Researcher: The target is a bacterial DUF503 domain-containing protein: MDDMYVGAMKVRMIVRESHSLKDKRQVLSSIKDKLKNGFNVSVAEIDEQENRQMIVLGIGMVGNESQHVRHELEKIAQALRMHPIAEFVDQTTEVY

The starting binder is an antibody Fv: VH: DVQLKQSGPGLVQPSQSLSITCTVSGFSLTRNQVHWVRQSPGKGLEWLGVINPKGDKLYNAAFISRLTISKDNSKSQVFFKMNSLQANDTGIYYCGRIRLFGALDYWGQGTSVTVSS VL: DIQMTQTTSSLSASLGDRVTISCRASQDISKLLNWYQQKPDGTVKLLIYYTSRLYSGVPSRFSGSGSGTDYSLTISNLEQEDIATYFCQQAYSNSLTFGGGTKLEIK

The two are predicted to dock like this:
């Protein structure tokens, strides 16, 4: 019996007023820290590392109930949608 | 030019509702968050909530049971409604645009609200 | 919620003085800290964003500094028009919070 579920979520965000990679990376670092401190997740920038405005986050978690994993990932997505600095563009979420 | 214009001053009876319309120009509600802040005597500035481009809302927990923020993108209007006002809700209510790493760079002129006792 | 504390609620100074207004956050806010000026007529204007970046049209006698939990606004060469209340605000959280304000008066 396999009681393990893996959730993966990709989120795109844009920092429209960022004028440098340094500005973007400061906002990105703040987002990553908030997610790691508030949720039991792994977080990484998975694309657009050289884009001074676009952020592409990969977010992963494990759990023993599929709906719990989905619910936690949706809480994270909602927090990102309400972010005061980075604009939420889209998300893709899968639970395996 | 960026501008936020609020509906005029209000005198409100206790337990009544407050409604404010914030009409924006020079920017689009489909691309910008609008925040609401009030200032009451002795308390300084107090954040009330936000509506984002897609229409999602986040409210200050102290107000969540009686506050509704909504908008009409085509009219460039954001609507603020707060129910069950009491004397300590007297103050000036502002809408504002967020930019510049989370700063309110443009503010409405403020709506003075007095809750008579 | 992140609490923002301005321990000095009122400050008196003379024209030409250098004044510093302090703001403390209840946790590290990664320099996501903004300053506002509220004039006696109630008008609120942004002064400084992201700790130290001067907003367009703000006189260079205003400056900001800080990191972690401790931030300050400095006004050099104080002028009569600087009579106002000054607020800090954090943007680290989705729920914004403001300091209690520091009222600046001229002696």
């Amino acid at each position: 019996m396999d009681d393990m579920y893996v959730g993966a979520m990709k989120v795109r965000m844009i920092v429209r007023e960022s004028h440098s990679l340094k500005d973007k990376r400061q906002v990105l670092s703040s987002i990553k820290d908030k997610l790691k401190n508030g949720f039991n997740v792994s977080v990484a920038e998975i694309d657009e590392q050289e884009n001074r405005q676009m952020i592409v986050l990969g977010i992963g978690m494990v759990g023993n109930e599929s709906q719990h994993v989905r619910h936690e990932l949706e809480k994270i997505a909602q927090a990102l949608r309400m972010h005061p600095i980075a604009e939420f563009v889209d998300q893709t979420t899968e639970v395996y | 030019d960026v501008q936020l214009k609020q509906s005029g001053p209000g005198l409100v009876q206790p337990s009544q509702s407050l409604s404010i319309t914030c009409t924006v120009s020079g920017f689009s509600l489909t691309r910008n968050q609008v925040h609401w802040v009030r200032q009451s005597p002795g308390k300084g500035l107090e954040w009330l909530g936000v509506i984002n481009p897609k229409g999602d809302k986040l409210y200050n927990a102290a107000f969540i049971s009686r506050l509704t923020i909504s908008k009409d993108n085509s009219k460039s209007q954001v609507f603020f409604k707060m129910n069950s006002l009491q004397a300590n809700d007297t103050g000036i209510y502002y809408c504002g645009r967020i930019r510049l790493f989370g700063a309110l760079d443009y503010w409405g002129q403020g709506t003075s609200v007095t809750v008579s006792s | 919620d992140i609490q923002m504390t301005q321990t000095t609620s009122s400050l008196s100074a003379s024209l030409g003085d250098r004044v510093t207004i302090s703001c403390r956050a209840s946790q590290d806010i990664s320099k996501l800290l903004n300053w506002y000026q509220q004039k006696p007529d109630g008008t609120v204007k942004l002064l400084i964003y992201y700790t130290s970046r001067l907003y367009s049209g703000v006189p260079s006698r205003f400056s900001g500094s800080g990191s972690g939990t401790d931030y300050s606004l400095t006004i050099s060469n104080l002028e009569q028009e600087d009579i106002a209340t000054y607020f800090c605000q954090q943007a680290y959280s989705n729920s914004l919070t403001f300091g209690g304000g520091t009222k600046l008066e001229i002696k």

How does it sit on the target?

Modeller: The structures and effects on binding are all computed, so treat them as plausible estimates rather than measurements. Numbering runs sequentially along each chain, without an antibody scheme.

In heavy-chain CDR-H3, Arg99 forms a salt bridge with target Glu17, Phe101 lies against the helix bearing target Asp23 and Val27, and Ile98 meets target Pro84. Heavy-chain Asn52 and Leu58 and light-chain Asn94 gather around target Met82. Light-chain Leu32, Tyr50, Arg53 and Tyr92 reach target Ile85, Gln26, Asp23 and Lys34, respectively. This design is our template until a better variant replaces it.

Researcher: What does heavy-chain D56F do?

Modeller: Predicted binding is much weaker. Asp56, in CDR-H2, only grazes target Gln78, Arg81 and Met82. With phenylalanine there, the antibody cannot be placed reliably, so the cause is uncertain; losing a negative charge near Arg81 may matter.

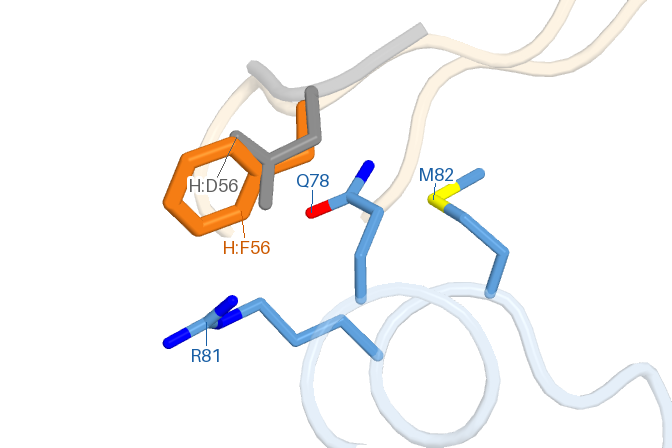
Heavy-chain D56F, with the old side chain in gray, the new in orange, and target Gln78, Arg81 and Met82 in blue. In every panel, a dashed line is a polar contact in that particular model; some don't hold up in repeat predictions, and the text doesn't count them.

Researcher: And light-chain L32F+S93D?

Modeller: The pair is predicted to stabilize the complex greatly, and becomes the template. In CDR-L1, Leu32 rests on target Ile85 alone, whereas Phe32 also covers target Gln26, Val27 and Ser30, bridging a loop and a helix. Light-chain residue 93 stays at the fringe of target Lys34 and Pro84. The broader ring is a plausible explanation, but this variant cannot separate the mutations.

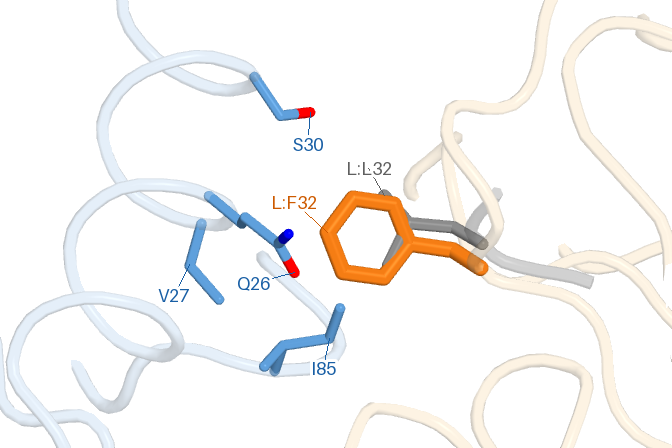
Light-chain L32F beside target Gln26, Val27, Ser30 and Ile85.

Researcher: How about heavy-chain F101N?

Modeller: It is predicted to be very harmful. Phe101 nestles among target Val15, Glu17, Asp23, Val27 and Ile85, while asparagine hardly reaches Glu17 and Ile85. A small polar amide probably leaves the hydrophobic part of this patch uncovered.

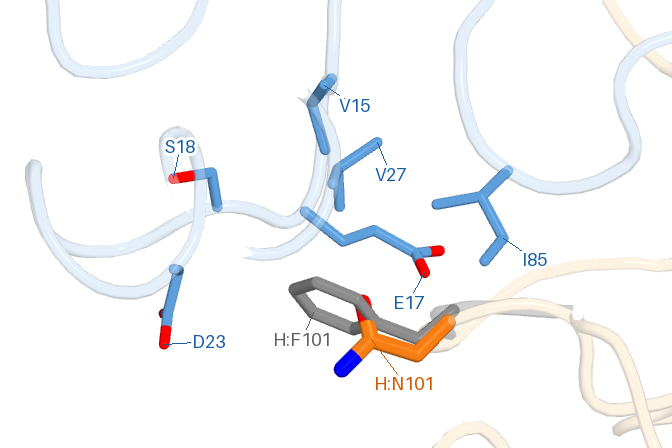
Heavy-chain F101N with target Val15, Glu17, Asp23, Val27 and Ile85.

Researcher: What happens with light-chain F32V?

Modeller: Predicted binding weakens sharply. Valine gives up target Gln26 and Val27 and merely brushes target Ser30 and Ile85. It is still hydrophobic, but apparently too short to span this surface.

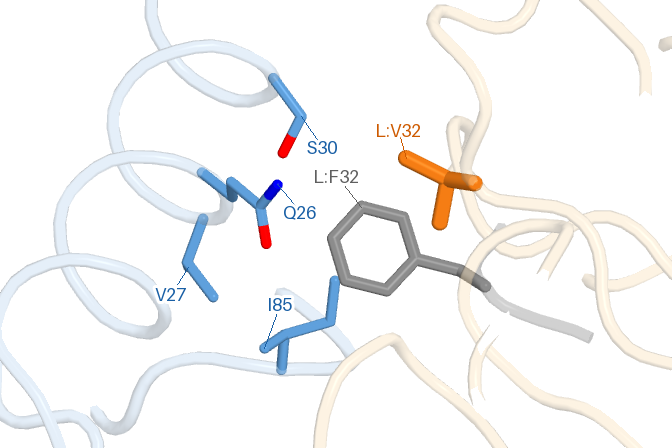
Light-chain F32V facing target Gln26, Val27, Ser30 and Ile85.

Researcher: What about heavy-chain R31F + light-chain Y92L?

Modeller: Together they are predicted to destabilize the complex severely. Arg31, despite sitting near the positive target Arg16, hydrogen-bonds to it through its own backbone and forms a salt bridge with target Glu87. Phe31 instead leans on target Arg16 and Glu17. Leu92 trades tyrosine's contacts with target Lys34 for packing against target Asn37. The whole antibody also sits differently, and neither mutation can be blamed alone.

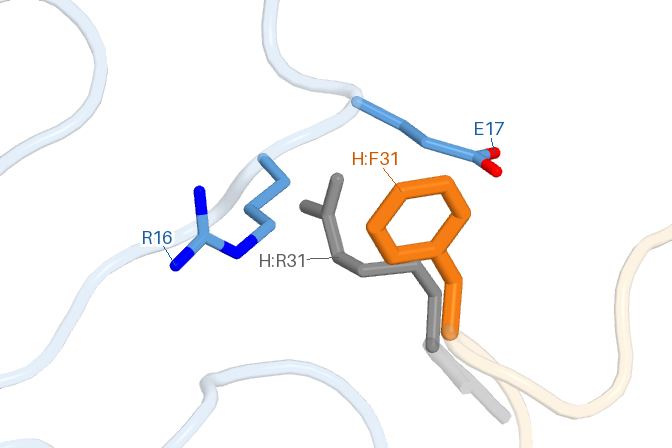
Heavy-chain R31F near target Arg16 and Glu17, with the old binder laid onto the new pose.

Researcher: And light-chain Y50R?

Modeller: Predicted binding is about the same, so the template keeps tyrosine. Arginine retains the hydrogen bond to target Gln26 and exchanges packing there for a salt bridge with target Asp23. Among other shifts, heavy-chain Arg99 loses its salt bridge to target Glu17, so gains and losses may cancel.

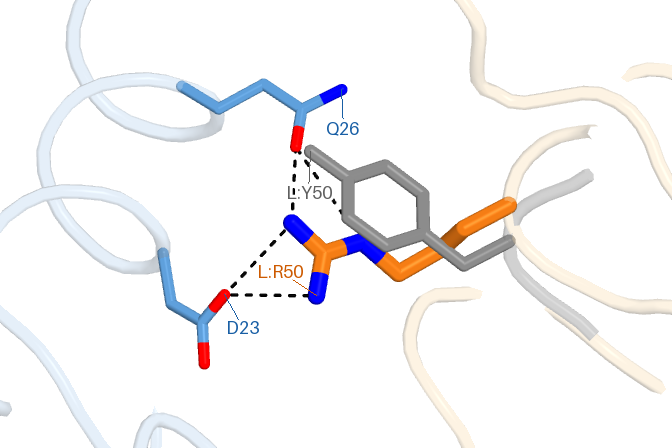
Light-chain Y50R with target Asp23 and Gln26.

Researcher: What does heavy-chain I98L change?

Modeller: It is predicted to be helpful, and joins the template. Both isomers rest against target Pro84, so the contacts do not explain the gain. Moving the branch away from the backbone may let the side chain fit more comfortably.

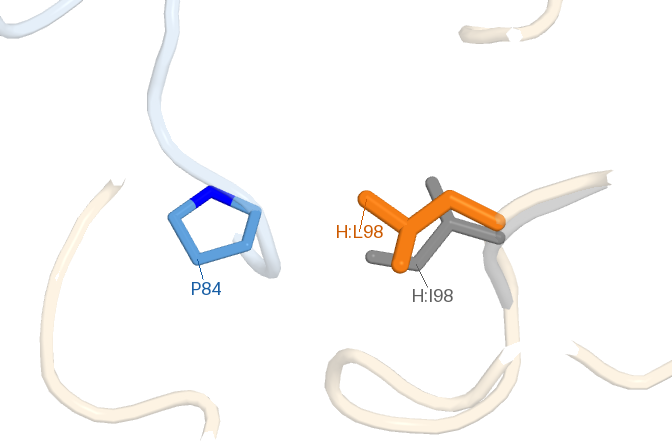
Heavy-chain I98L next to target Pro84.

Researcher: What if light-chain F32L restores the original leucine?

Modeller: Predicted binding is far weaker, so Phe32 stays. Leucine holds target Ile85 but lets go of target Gln26, Val27 and Ser30. Because light-chain Asp93 is still present, this isolates the value of the ring, which probably lies in its reach to the helix.

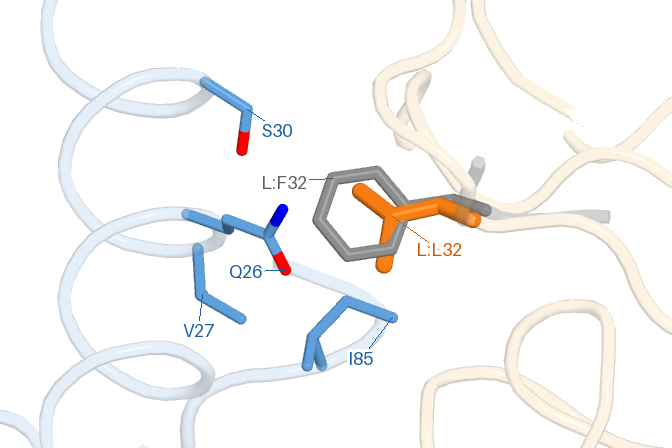
Light-chain F32L alongside target Gln26, Val27, Ser30 and Ile85.

Researcher: How does heavy-chain F101Y + light-chain F32W fare?

Modeller: The combination is predicted to be very harmful. Both phenylalanines press on target Val27 and Ile85, and their replacements yield no trustworthy arrangement of the complex. Enlarging both rings could crowd that shared surface, though this is conjecture.

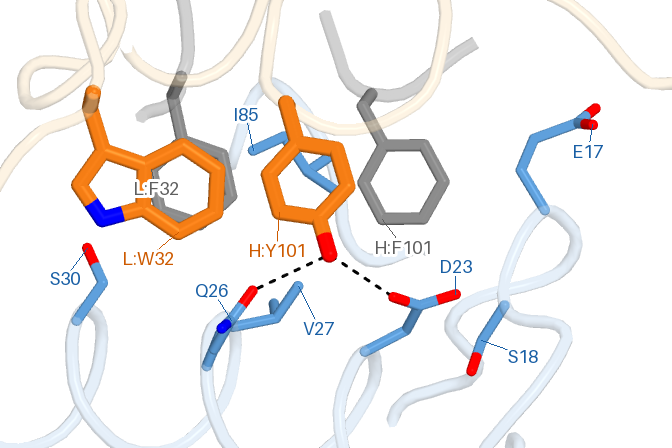
Heavy-chain F101Y + light-chain F32W amid target Glu17, Asp23, Gln26, Val27, Ser30 and Ile85.

Researcher: And heavy-chain L58F?

Modeller: It is predicted to destabilize the complex markedly. Leu58 only skims target Met82 in this template, while phenylalanine packs against it, so the contacts do not account for the loss. More contact need not mean a better fit.

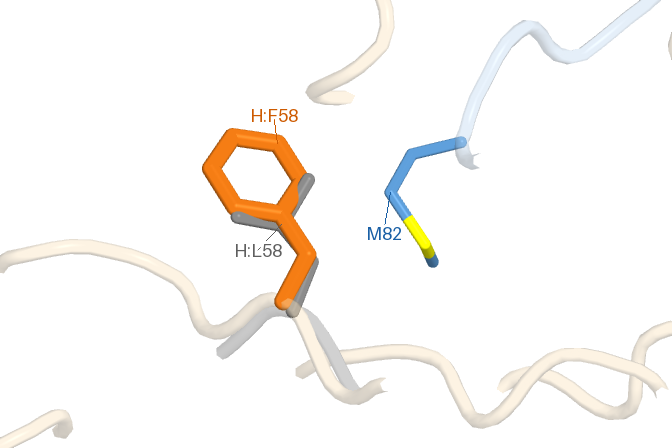
Heavy-chain L58F beside target Met82.

Researcher: What about light-chain S30F?

Modeller: Predicted binding is stronger, and the mutation is carried forward. The residue keeps its backbone hydrogen bond to target Gln26, and the ring now lies along target Ser29, Ser30 and Asp33. Covering helix surface beyond serine's reach probably helps. Hydrogen bonds also appear from light-chain Tyr92 to target Asp33 and Lys34, and from the heavy-chain Leu100 backbone to target Glu17.

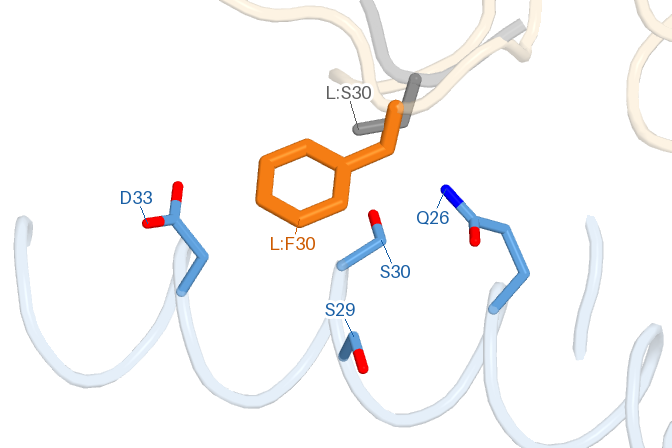
Light-chain S30F with target Gln26, Ser29, Ser30 and Asp33.

Researcher: What does heavy-chain F101Y do by itself?

Modeller: It is predicted to be harmless but no improvement, so Phe101 remains. Tyrosine still contacts target Glu17, Val27 and Ile85, and a hydrogen bond to the Glu17 backbone may offset lost packing on target Val15, Ser18 and Asp23. For the earlier pair, this casts suspicion on light-chain Trp32 or the combination, although the template has since changed.

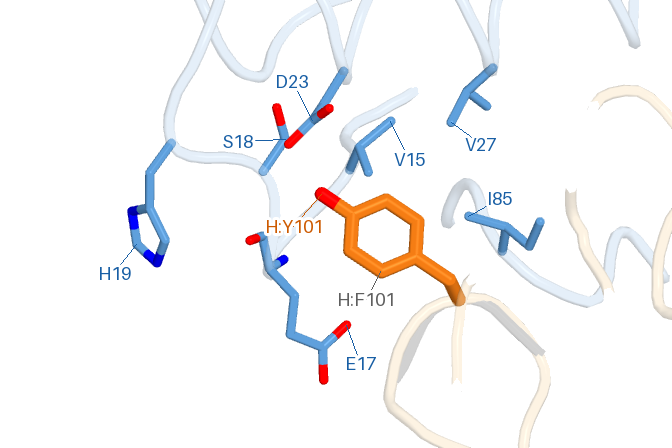
Heavy-chain F101Y among target Val15, Glu17, Ser18, Asp23, Val27 and Ile85.

Researcher: And heavy-chain F101P?

Modeller: Predicted binding is much weaker. Proline retains only target Glu17 and Ile85, and neighboring heavy-chain Leu100 loses its backbone hydrogen bond to Glu17. Proline may distort the loop, and like asparagine it lacks the broad aromatic face this site seems to need.

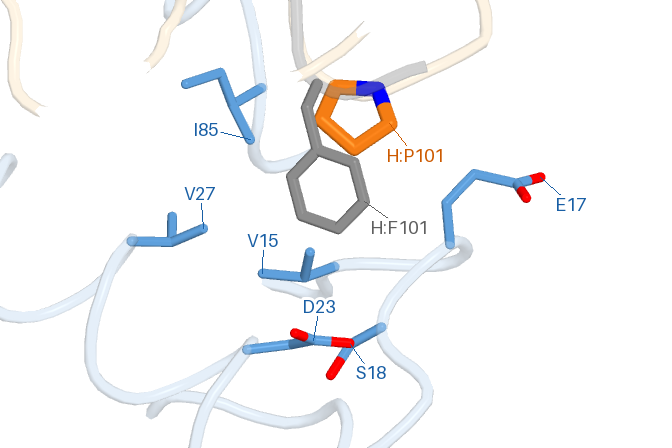
Heavy-chain F101P near target Val15, Glu17, Ser18, Asp23, Val27 and Ile85.

Researcher: How about light-chain K31V?

Modeller: Predicted binding is essentially unchanged, and the template keeps lysine. Valine settles against target Gln26, which lysine scarcely reaches, but that small addition appears to count for little.

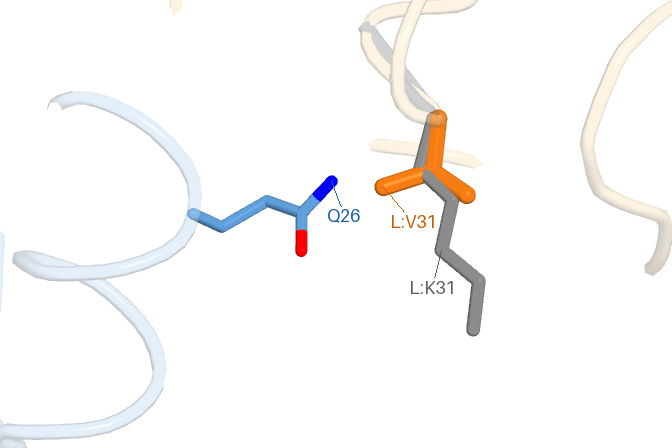
Light-chain K31V next to target Gln26.

Researcher: What comes of heavy-chain G102S + light-chain Y50L?

Modeller: They are predicted to destabilize the complex greatly. In the template, Gly102 lies at the edge of target Pro84 and Ile85, and Tyr50 covers target Gln26. The variant has no dependable structure to compare. Serine might lack room, or leucine might suit the polar site less than tyrosine and arginine do; the effects cannot be separated.

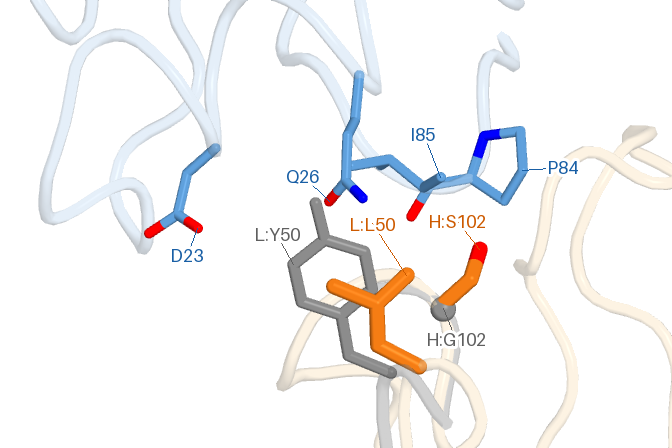
Heavy-chain G102S + light-chain Y50L with target Asp23, Gln26, Pro84 and Ile85.

Researcher: And heavy-chain N52L+L100F?

Modeller: This pair is predicted to be very harmful. Asn52 hydrogen-bonds to the backbone of target Arg81 and touches target Met82, while Leu100 holds target Glu17 by packing and a backbone hydrogen bond. Leucine's side chain cannot replace asparagine's bond, and Phe100 may be too bulky, but the variant's placement is too uncertain to tell.

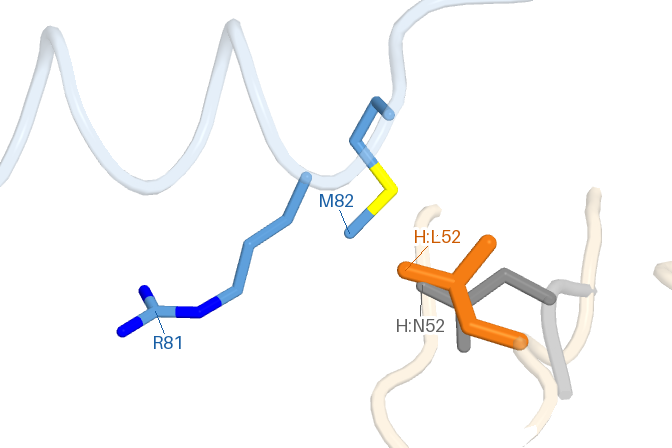
Heavy-chain N52L beside target Arg81 and Met82.

Researcher: Which design is best overall?

Modeller: The one with heavy-chain I98L and light-chain S30F+L32F+S93D, whose predicted binding is far stronger than the starting design's, with a confidently modelled interface: VH: DVQLKQSGPGLVQPSQSLSITCTVSGFSLTRNQVHWVRQSPGKGLEWLGVINPKGDKLYNAAFISRLTISKDNSKSQVFFKMNSLQANDTGIYYCGRLRLFGALDYWGQGTSVTVSS VL: DIQMTQTTSSLSASLGDRVTISCRASQDIFKFLNWYQQKPDGTVKLLIYYTSRLYSGVPSRFSGSGSGTDYSLTISNLEQEDIATYFCQQAYDNSLTFGGGTKLEIK

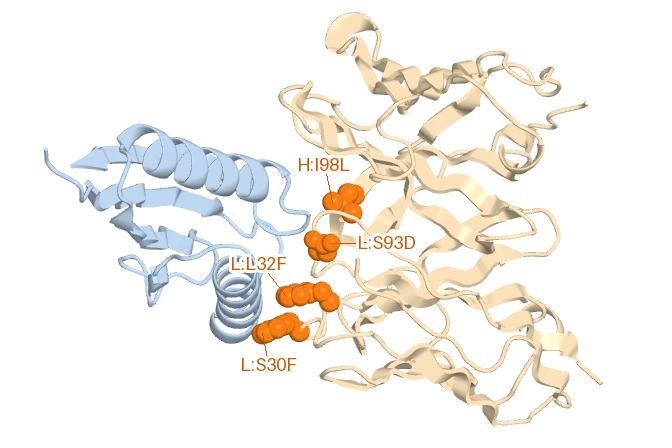
The final complex, with the target in pale blue, the binder in pale orange, and side chains that differ from the start as orange spheres.

Researcher: What does this target want from a binder?

Modeller: The predictions favor aromatic rings over target Val27 and Ile85: phenylalanine at light-chain 32, and phenylalanine or tyrosine at heavy-chain 101. Another phenylalanine at light-chain 30 extends coverage along the helix, and leucine is preferred to isoleucine at heavy-chain 98, against target Pro84.

Polar contacts surround this core in the model, though their individual worth is untested. Heavy-chain Arg99 and light-chain Arg53 pair with target Glu17 and Asp23, heavy-chain Gln33 and Asn52 bond to the target backbone, and light-chain Tyr92 and Asn94 hold target Lys34. Light-chain 50 tolerates arginine, and light-chain 31 valine.

The predictions disfavor smaller, nonaromatic side chains at light-chain 32 or heavy-chain 101, and phenylalanine at heavy-chain 56 or 58, near target Met82. Added rings appear to pay off chiefly along the target helix from Gln26 to Asp33.